A nanobody against a Campylobacter TPR domain protein

The surface this nanobody covers, on a putative TPR domain containing protein from Campylobacter, is mostly helical. It is rich in aspartate and glutamate, with aliphatic and aromatic patches among the charges. All structures and outcomes here are computed predictions, and none has been tested by experiment.

Target sequence: MQKINRLIGENKLDEALDLALDKLDKLNFDFKRFAGEISPEILEILRLISIIYYSKKEIMNSTEILLKTNNLTKQKFKNEPEIYAEIYADINNDLALNFKILKDYASALKFFEISSFVKKNLGADFIGEYAASLSEIAEIYAIKKDYKKACETYEKILEICKRNFNQNQTDWAEFYAQNLFYHSVAMFYNGAEFKNFLNKSIEISKNFKLSTAKQEKFLEFLKVQK

Starting nanobody: QVQLVETGGGLVQTGGSLRLSCKASGRTFVIKSIGWFRQAPGKERDFVAKIRRISGYTTYADSVKGRFTISRDNASNMVYLLMNNLKPEDTAVYYCAAEVRPLFEKKHPIYEMYWGQGTQVTVSS

Predicted starting complex, target first:
Amino acid sequence: MQKINRLIGENKLDEALDLALDKLDKLNFDFKRFAGEISPEILEILRLISIIYYSKKEIMNSTEILLKTNNLTKQKFKNEPEIYAEIYADINNDLALNFKILKDYASALKFFEISSFVKKNLGADFIGEYAASLSEIAEIYAIKKDYKKACETYEKILEICKRNFNQNQTDWAEFYAQNLFYHSVAMFYNGAEFKNFLNKSIEISKNFKLSTAKQEKFLEFLKVQK
Amino acid sequence: QVQLVETGGGLVQTGGSLRLSCKASGRTFVIKSIGWFRQAPGKERDFVAKIRRISGYTTYADSVKGRFTISRDNASNMVYLLMNNLKPEDTAVYYCAAEVRPLFEKKHPIYEMYWGQGTQVTVSS
């Protein structure tokens, strides 16, 4: 696992793939039949193989491995949710990201919703991951021009951000400012008041020395619209 | 930011036992797993054991299976490695390591690793 991760980070993708496949074989998982004893370690290696294919620009191969892995993981999650919930959420998140890249937004939403539901049920330690999944869902609604659903989703995200920013500003400032900005854009296209969210986004960004380039570009866009 | 501090190393005779401890501090909620690695002189750092923080699922290297037990104490953010039936080939510097995930990462992440300073274990003949 650790050596495979190192090789991926060094962009030695063929070596990483060979090592991952060798490790599966030693764990008695038949990669060609996609069958064997299933454990969190085996599922984590299969997920890494999907990341290797993604890094090689083989999105379809990455997605195929993730779909097969998700079928195995779902069965384990049903029977042993305490053991498999985290990896199940991870695999569904990766599937959703791949379908988003493929512009299959219906499938992307389906898998992000599964991942976010599992992350919410995992509890407070996953609140950042849950909020990040909701942010992906809101972005897809905005891409589909469903600005009402985008705004509703951003409202959930901002409630989480506000609560956690009050307790841990350094960790939450960038995510909060980004989602305030995206919410303001979605509110604008929904024909609703948006400037309070935009101004708050700029305020937090300046206070934490974060870029305001996106907010400034949006302000310039607004001038042209008049 | 995760900080790890190991304790419990030392000198022990063949057949003896030691318990290593690892205290995690900082952003412990982003820890996916905590494990132990070891490095003998002139060798690469080798995996020993790990425990997943949420599930408690454990993984062991074949060379230590049945002799070593990894465990955790959620209340204290401690991870332990109980090493029984120690052999001279177990002599190494033992490192505690944490696999962490990004708080908000939206890409296909590779887990980052945080390392302790290491503790020496010496098994005499």

Each mutant carries one or more swaps and is compared with the template, the best design so far, beginning with the starting nanobody. Target residues are always identified as such, and all others belong to the nanobody, whose binding loops are CDR1, CDR2 and CDR3.

1. Problem: Is the CDR3 mutant with Arg101Tyr, Lys106His, Lys107Leu and Pro109Phe a gain, a loss or neutral for predicted binding? Solution: A large loss. In the template, Arg101 forms salt bridges with target Glu86 and Glu129, and Lys106 hydrogen bonds to target Ser135, while Lys107 and Pro109 only graze the surface. The mutant cannot be placed reliably on the target. Removing positive charges that face an acidic site is a plausible cause, but no single swap can be blamed.

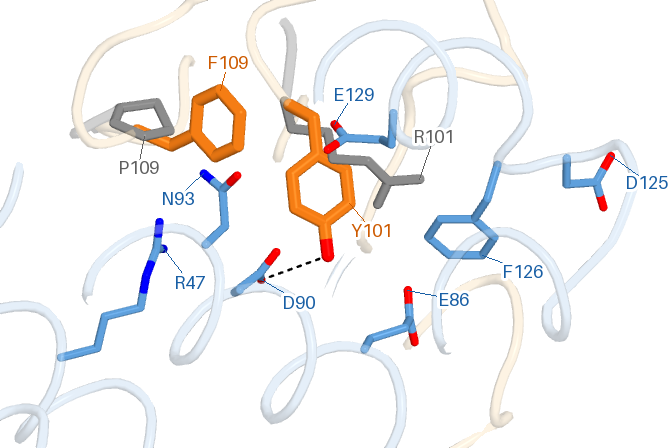
Arg101Tyr and Pro109Phe, with old side chains in gray, new ones in orange, and target residues including Arg47, Glu86 and Glu129 in blue. Throughout, dashed lines are the polar contacts of just the one model drawn; the text follows the consensus of the predictions, so the two can differ.

2. Problem: Does Tyr111Asp, in CDR3, enhance predicted affinity over the template? Solution: No, it diminishes it. Tyr111 hydrogen bonds to target Arg47 and Asp90, whereas the shorter aspartate only brushes target Asn5. His108 also loses its packing against target Leu97. Both the lost reach and the added negative charge probably suit this surface poorly.

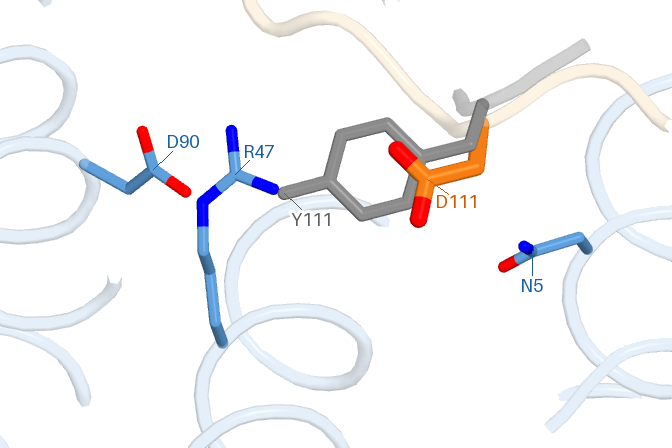
Tyr111Asp with target Asn5, Arg47 and Asp90.

3. Problem: Is the mutant with Lys32Tyr, Arg52Tyr, Ser55Val and His108Lys predicted to bind worse than the template? Solution: Yes, far worse. Lys32 in CDR1 and Arg52 in CDR2 give up their salt bridges to target Glu44, which neutral tyrosines cannot form. Val55 makes only faint contact. In CDR3, Lys108 keeps the histidine's packing but loses its hydrogen bond to target Asp94. The missing salt bridges may matter, though the effects cannot be separated.

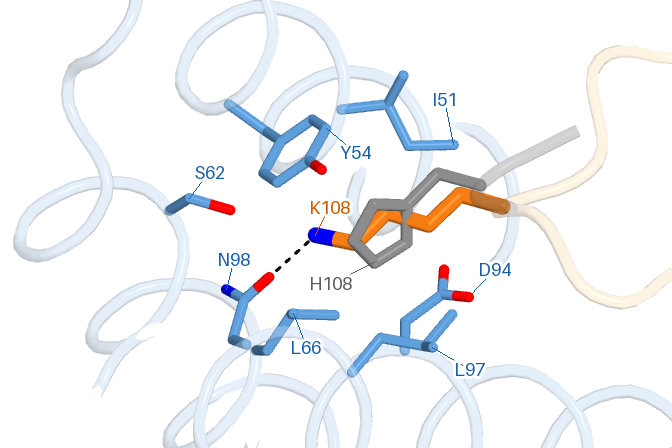
His108Lys among target Ile51, Tyr54, Asp94, Leu97 and Asn98.

4. Problem: Does Ser55Val alone count as a gain, a loss or neutral for modelled binding? Solution: A loss. Ser55 in CDR2 rests against target Ile83, and valine adds contact with target Glu82. Other contacts shift both ways: Arg52 gains a salt bridge to target Glu86, while Tyr111 loses its hydrogen bond to target Arg47. These changes do not clearly explain the result.

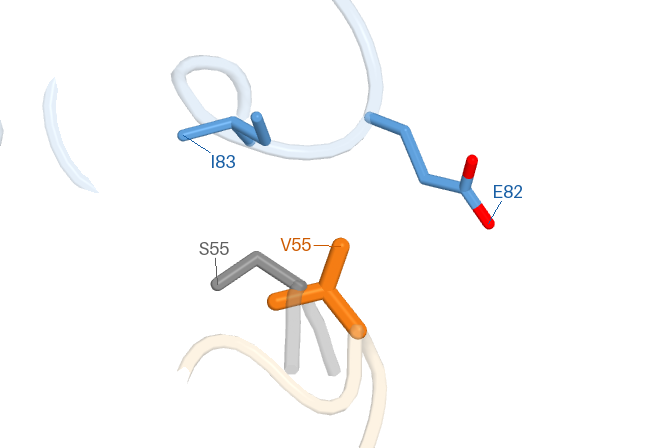
Ser55Val beside target Glu82 and Ile83.

5. Problem: Does the Tyr57Val mutant show higher computed affinity than the template? Solution: No, much lower. Tyr57 in CDR2 lies against target Pro40, but valine finds no lasting contact. Aromatic rings pack well on proline, and valine is probably too short to do the same here. New salt bridges elsewhere, including one from Arg52 to target Glu86, do not make up the difference.

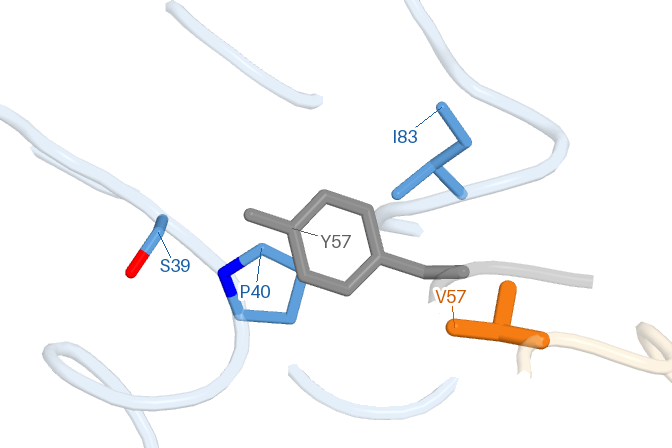
Tyr57Val with target Ser39, Pro40 and Ile83.

6. Problem: Is the mutant with Arg27His, Lys32Leu, Arg52His and Pro102Arg expected to bind worse than the template? Solution: Yes, much worse. Arg27 in CDR1 loses its salt bridge to target Asp171, and positions 32 and 52 lose theirs to target Glu44. His52 hydrogen bonds to target Glu86 instead, while Arg102 in CDR3 finds no stable partner. An unpaired positive charge seems a poor substitute for paired ones.

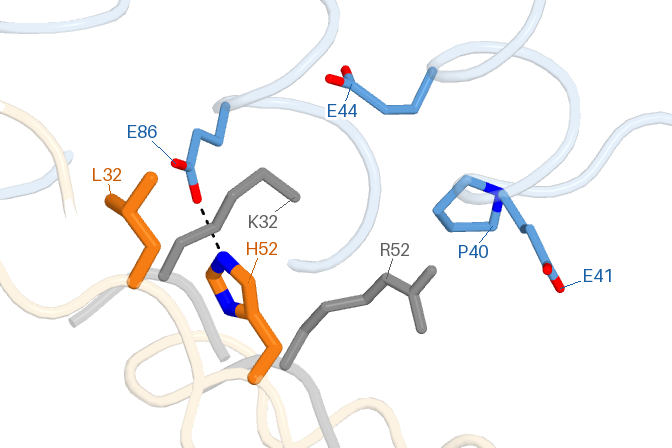
Arg52His and Lys32Leu with target Pro40, Glu41, Glu44 and Glu86.

7. Problem: For predicted binding, is Thr59Ala a gain, a loss or neutral? Solution: A loss. Thr59 in CDR2 only skims target Glu41, and alanine makes no consistent contact. Arg52 and Ser55 lose their packing on target Pro40 and Ile83, respectively, so the threonine may help indirectly by positioning the loop.

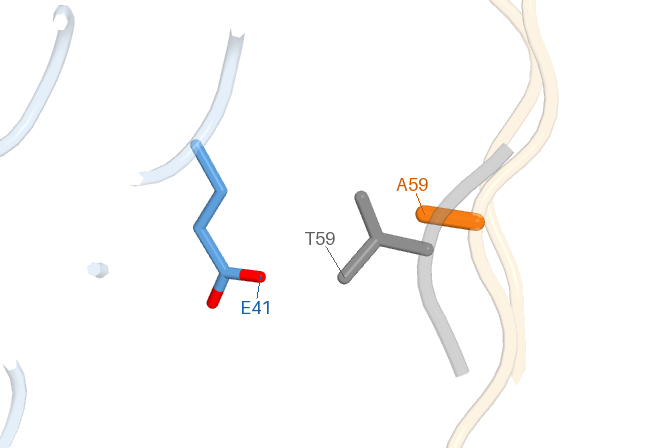
Thr59Ala near target Glu41.

8. Problem: Does Phe29Gly enhance modelled affinity over the template? Solution: Yes, it does. Phe29 in CDR1 presses against target Asp125, which glycine hardly reaches, and Arg52 loses its packing on target Pro40. No new contact explains the gain. A hydrophobic ring may be a poor neighbor for a carboxylate, or glycine may let the loop settle more comfortably. This mutant becomes the template.

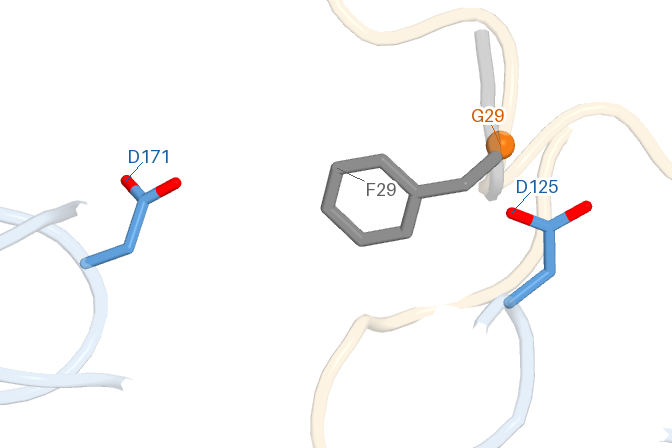
Phe29Gly with target Asp125 and Asp171.

9. Problem: Is predicted binding worse with Gly29Pro, Ser55Thr, Leu103Pro and Tyr111His? Solution: Yes, far worse. Leu103 in CDR3 packs against target Asp171 and makes a backbone-to-backbone hydrogen bond with target Glu129. Proline, which has no backbone NH to donate, keeps neither contact. His111 loses the tyrosine's hydrogen bond to target Arg47, Thr55 shifts from target Ile83 to Glu82, and Pro29 has no stable contact. The prolines may also distort their loops, but no swap is isolated.

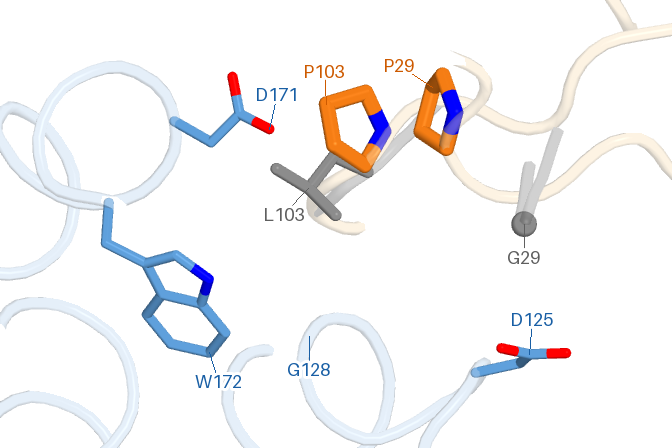
Leu103Pro and Gly29Pro with target Asp125, Gly128, Asp171 and Trp172.

10. Problem: Is Glu105Ala a gain, a loss or neutral for computed binding? Solution: Neutral. Glu105 in CDR3 forms a salt bridge with target Arg47 but also sits near the like charges of target Asp90, Asp94 and Glu129. Alanine makes only light contacts and removes attraction and repulsion together, so the effects may cancel. The template keeps Glu105.

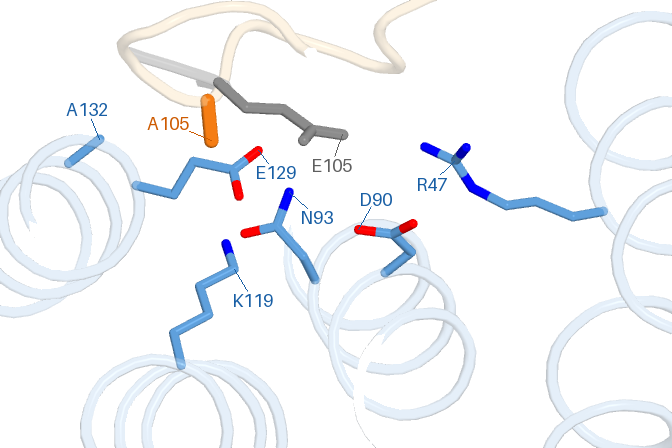
Glu105Ala among target Arg47, Asp90, Asn93 and Glu129.

11. Problem: Does Tyr111Asp enhance predicted affinity now that the template carries Gly29? Solution: No, it diminishes it again. The hydrogen bond to target Arg47 disappears, aspartate scarcely reaches target Asn5, and Lys32 ends up near the like charge of target Arg47. The same outcome on both templates suggests that a short acid is a poor fit here.

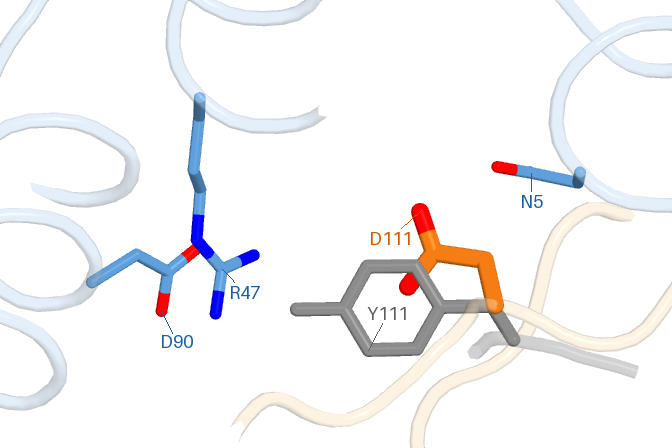
Tyr111Asp alongside target Asn5, Arg47 and Asp90.

12. Problem: Is the Arg52Lys mutant modelled to bind worse than the template? Solution: Yes, it is worse. Lysine keeps the salt bridge to target Glu44, but Lys32 loses its own. Leu103 also loses its backbone bond to target Glu129 and its packing on target Asp171, and Arg101 comes near the positive target Arg47. With the charge conserved, the cost appears to lie in these wider shifts.

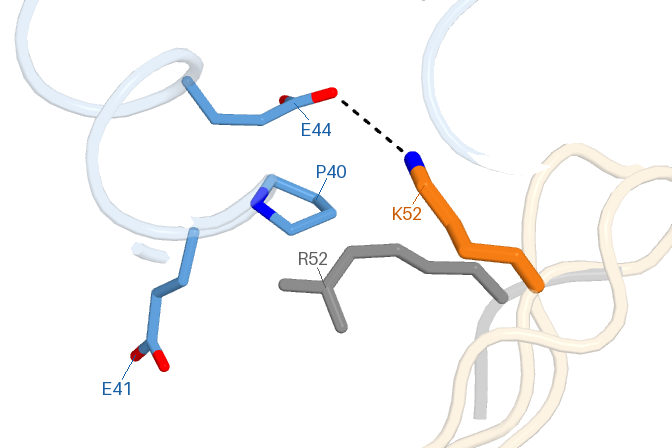
Arg52Lys with target Pro40, Glu41 and Glu44.

13. Problem: Do Arg27Asp, Ile54Leu, Pro102Gly and Phe104Leu together give a gain, a loss or no change in predicted binding? Solution: A large loss. In the template, Arg27 pairs with target Asp171, Ile54 in CDR2 rests on target Phe126, and Phe104 in CDR3 nestles against target Gly128, Trp172 and Phe175. The mutant has no dependable bound arrangement to inspect. Charge reversal beside an acid, a more flexible CDR3 and lost aromatic packing are all possible causes.

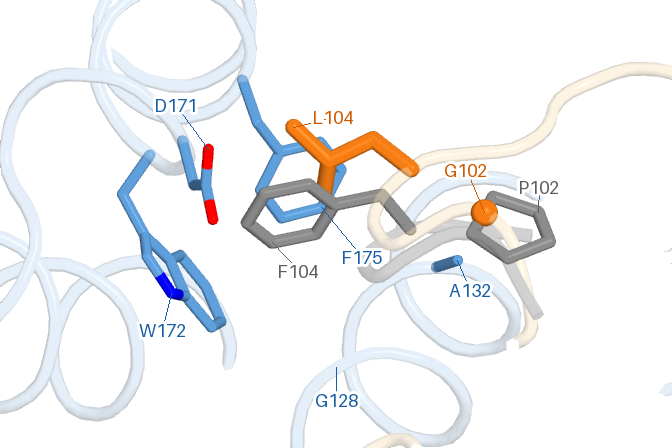
Phe104Leu and Pro102Gly with target Gly128, Trp172 and Phe175.

14. Problem: Does the mutant with Lys32His, Ile54Trp, His108Trp and Met113Leu show enhanced computed affinity? Solution: No, it is greatly diminished. His108 packs against target Ile51, Tyr54 and Asp94 and hydrogen bonds to target Asn98. Tryptophan lies on target Ile8 and Ile51 instead, perhaps too bulky for that partly polar pocket. His32 trades the salt bridge with target Glu44 for a hydrogen bond to target Glu86. Trp54 stays on target Phe126, and Leu113 in CDR3 packs against target Gln2. Each swap's share of the loss is unknown.

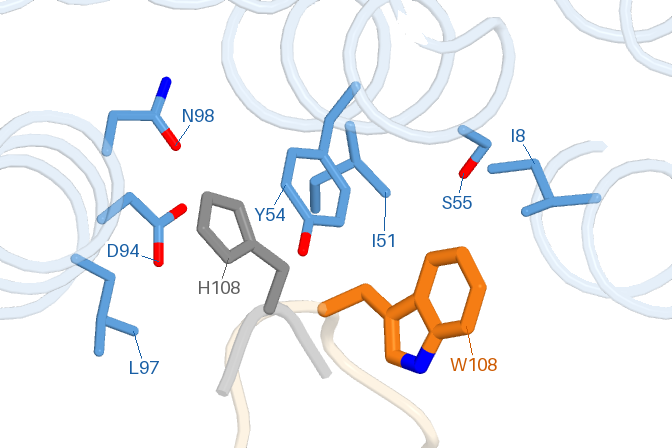
His108Trp among target Ile8, Ile51, Tyr54, Asp94 and Asn98.

15. Problem: Is the mutant with Lys32Arg, Arg52Lys, Pro109Ala and Met113Thr predicted to bind worse than the template? Solution: No, it is better. Positions 32 and 52 both leave target Glu44. Arg32 forms a salt bridge with target Glu129, lies against target Phe126 and hydrogen bonds to the backbone of target Asp125, a combination that suits its broad, flat guanidinium group. Lys52 pairs with target Glu86. Where Pro109 and Met113 make only glancing contact, the Ala109 backbone hydrogen bonds to target Arg47 and Thr113 rests on target Gln2. In exchange, Arg101 loses its bridges to target Glu86 and Glu129, and Tyr111 its bond to target Arg47. Since Arg52Lys alone is a loss, the gain appears to need at least one of its companions. All four swaps enter the template.

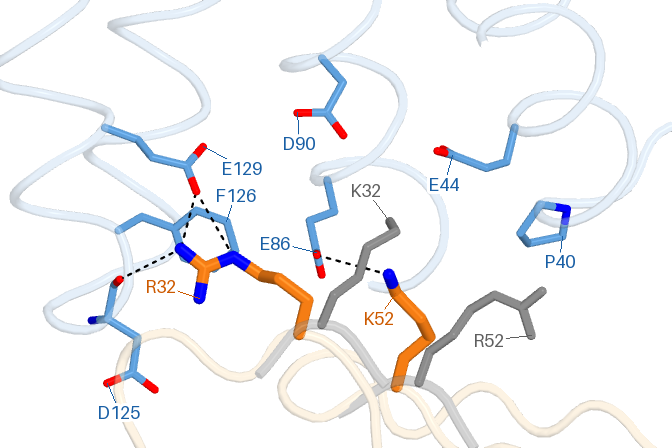
Lys32Arg and Arg52Lys with target Glu44, Glu86, Asp125, Phe126 and Glu129.

16. Problem: Is the CDR3 mutant with Arg101Lys, Leu103Tyr, Phe104Glu and Ile110Met a gain, a loss or neutral for modelled binding? Solution: A loss. Lys101 keeps a salt bridge to target Asp90 and adds one to target Glu129. However, Tyr103 loses the backbone bond to target Glu129, Glu104 leaves target Trp172 and Phe175, and Met110 keeps target Ile8 and Ile51 but loses Asn5. Uncovering the target's aromatic patch is a likely contributor, though it is not tested alone.

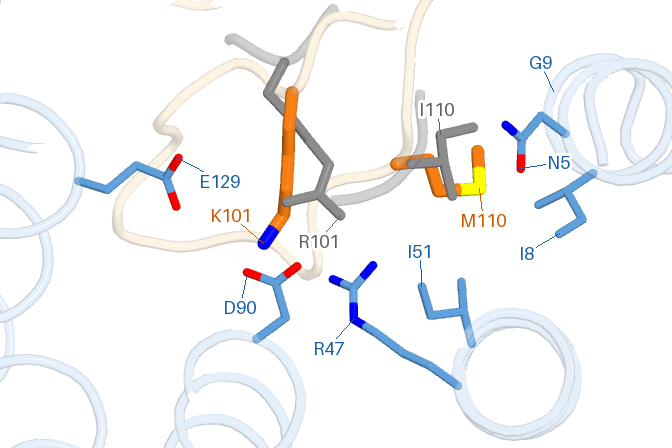
Ile110Met and Arg101Lys with target Asn5, Ile8, Ile51, Asp90 and Glu129.

The best design is mutant 15, which carries Phe29Gly, Lys32Arg, Arg52Lys, Pro109Ala and Met113Thr. Its interface is modelled with confidence, and it is predicted to bind far better than the starting nanobody.

Final sequence: QVQLVETGGGLVQTGGSLRLSCKASGRTGVIRSIGWFRQAPGKERDFVAKIKRISGYTTYADSVKGRFTISRDNASNMVYLLMNNLKPEDTAVYYCAAEVRPLFEKKHAIYETYWGQGTQVTVSS

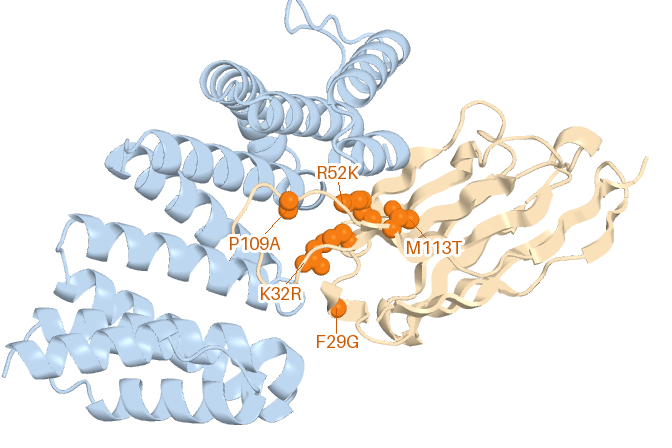
The final complex, with the target in pale blue, the nanobody in pale orange and side chains that differ from the start as orange spheres.

The predictions favor a binder that places positive side chains within reach of this target's acids. In the best design, Arg27, Arg32, Lys52, Arg53 and Arg101 pair with target Asp171, Glu129, Glu86, Asp125 and Asp90, respectively. The choice between arginine and lysine appears to depend on the other residues present.

They also favor keeping the hydrophobic patches covered: Tyr57 on target Pro40, Ile54 on target Phe126, Leu103 and Phe104 around target Trp172, and Ile110 on target Ile8 and Ile51. His108 supplies a compact polar ring beside target Asn98. Single swaps support tyrosine at 57 and 111, serine at 55, threonine at 59 and glycine over phenylalanine at 29, while the other preferences rest mainly on contacts and combined swaps. The changes the predictions disfavor are removing paired positive charges, shortening those tyrosines, putting acids at 27, 104 or 111, and disturbing the backbone bond at 103.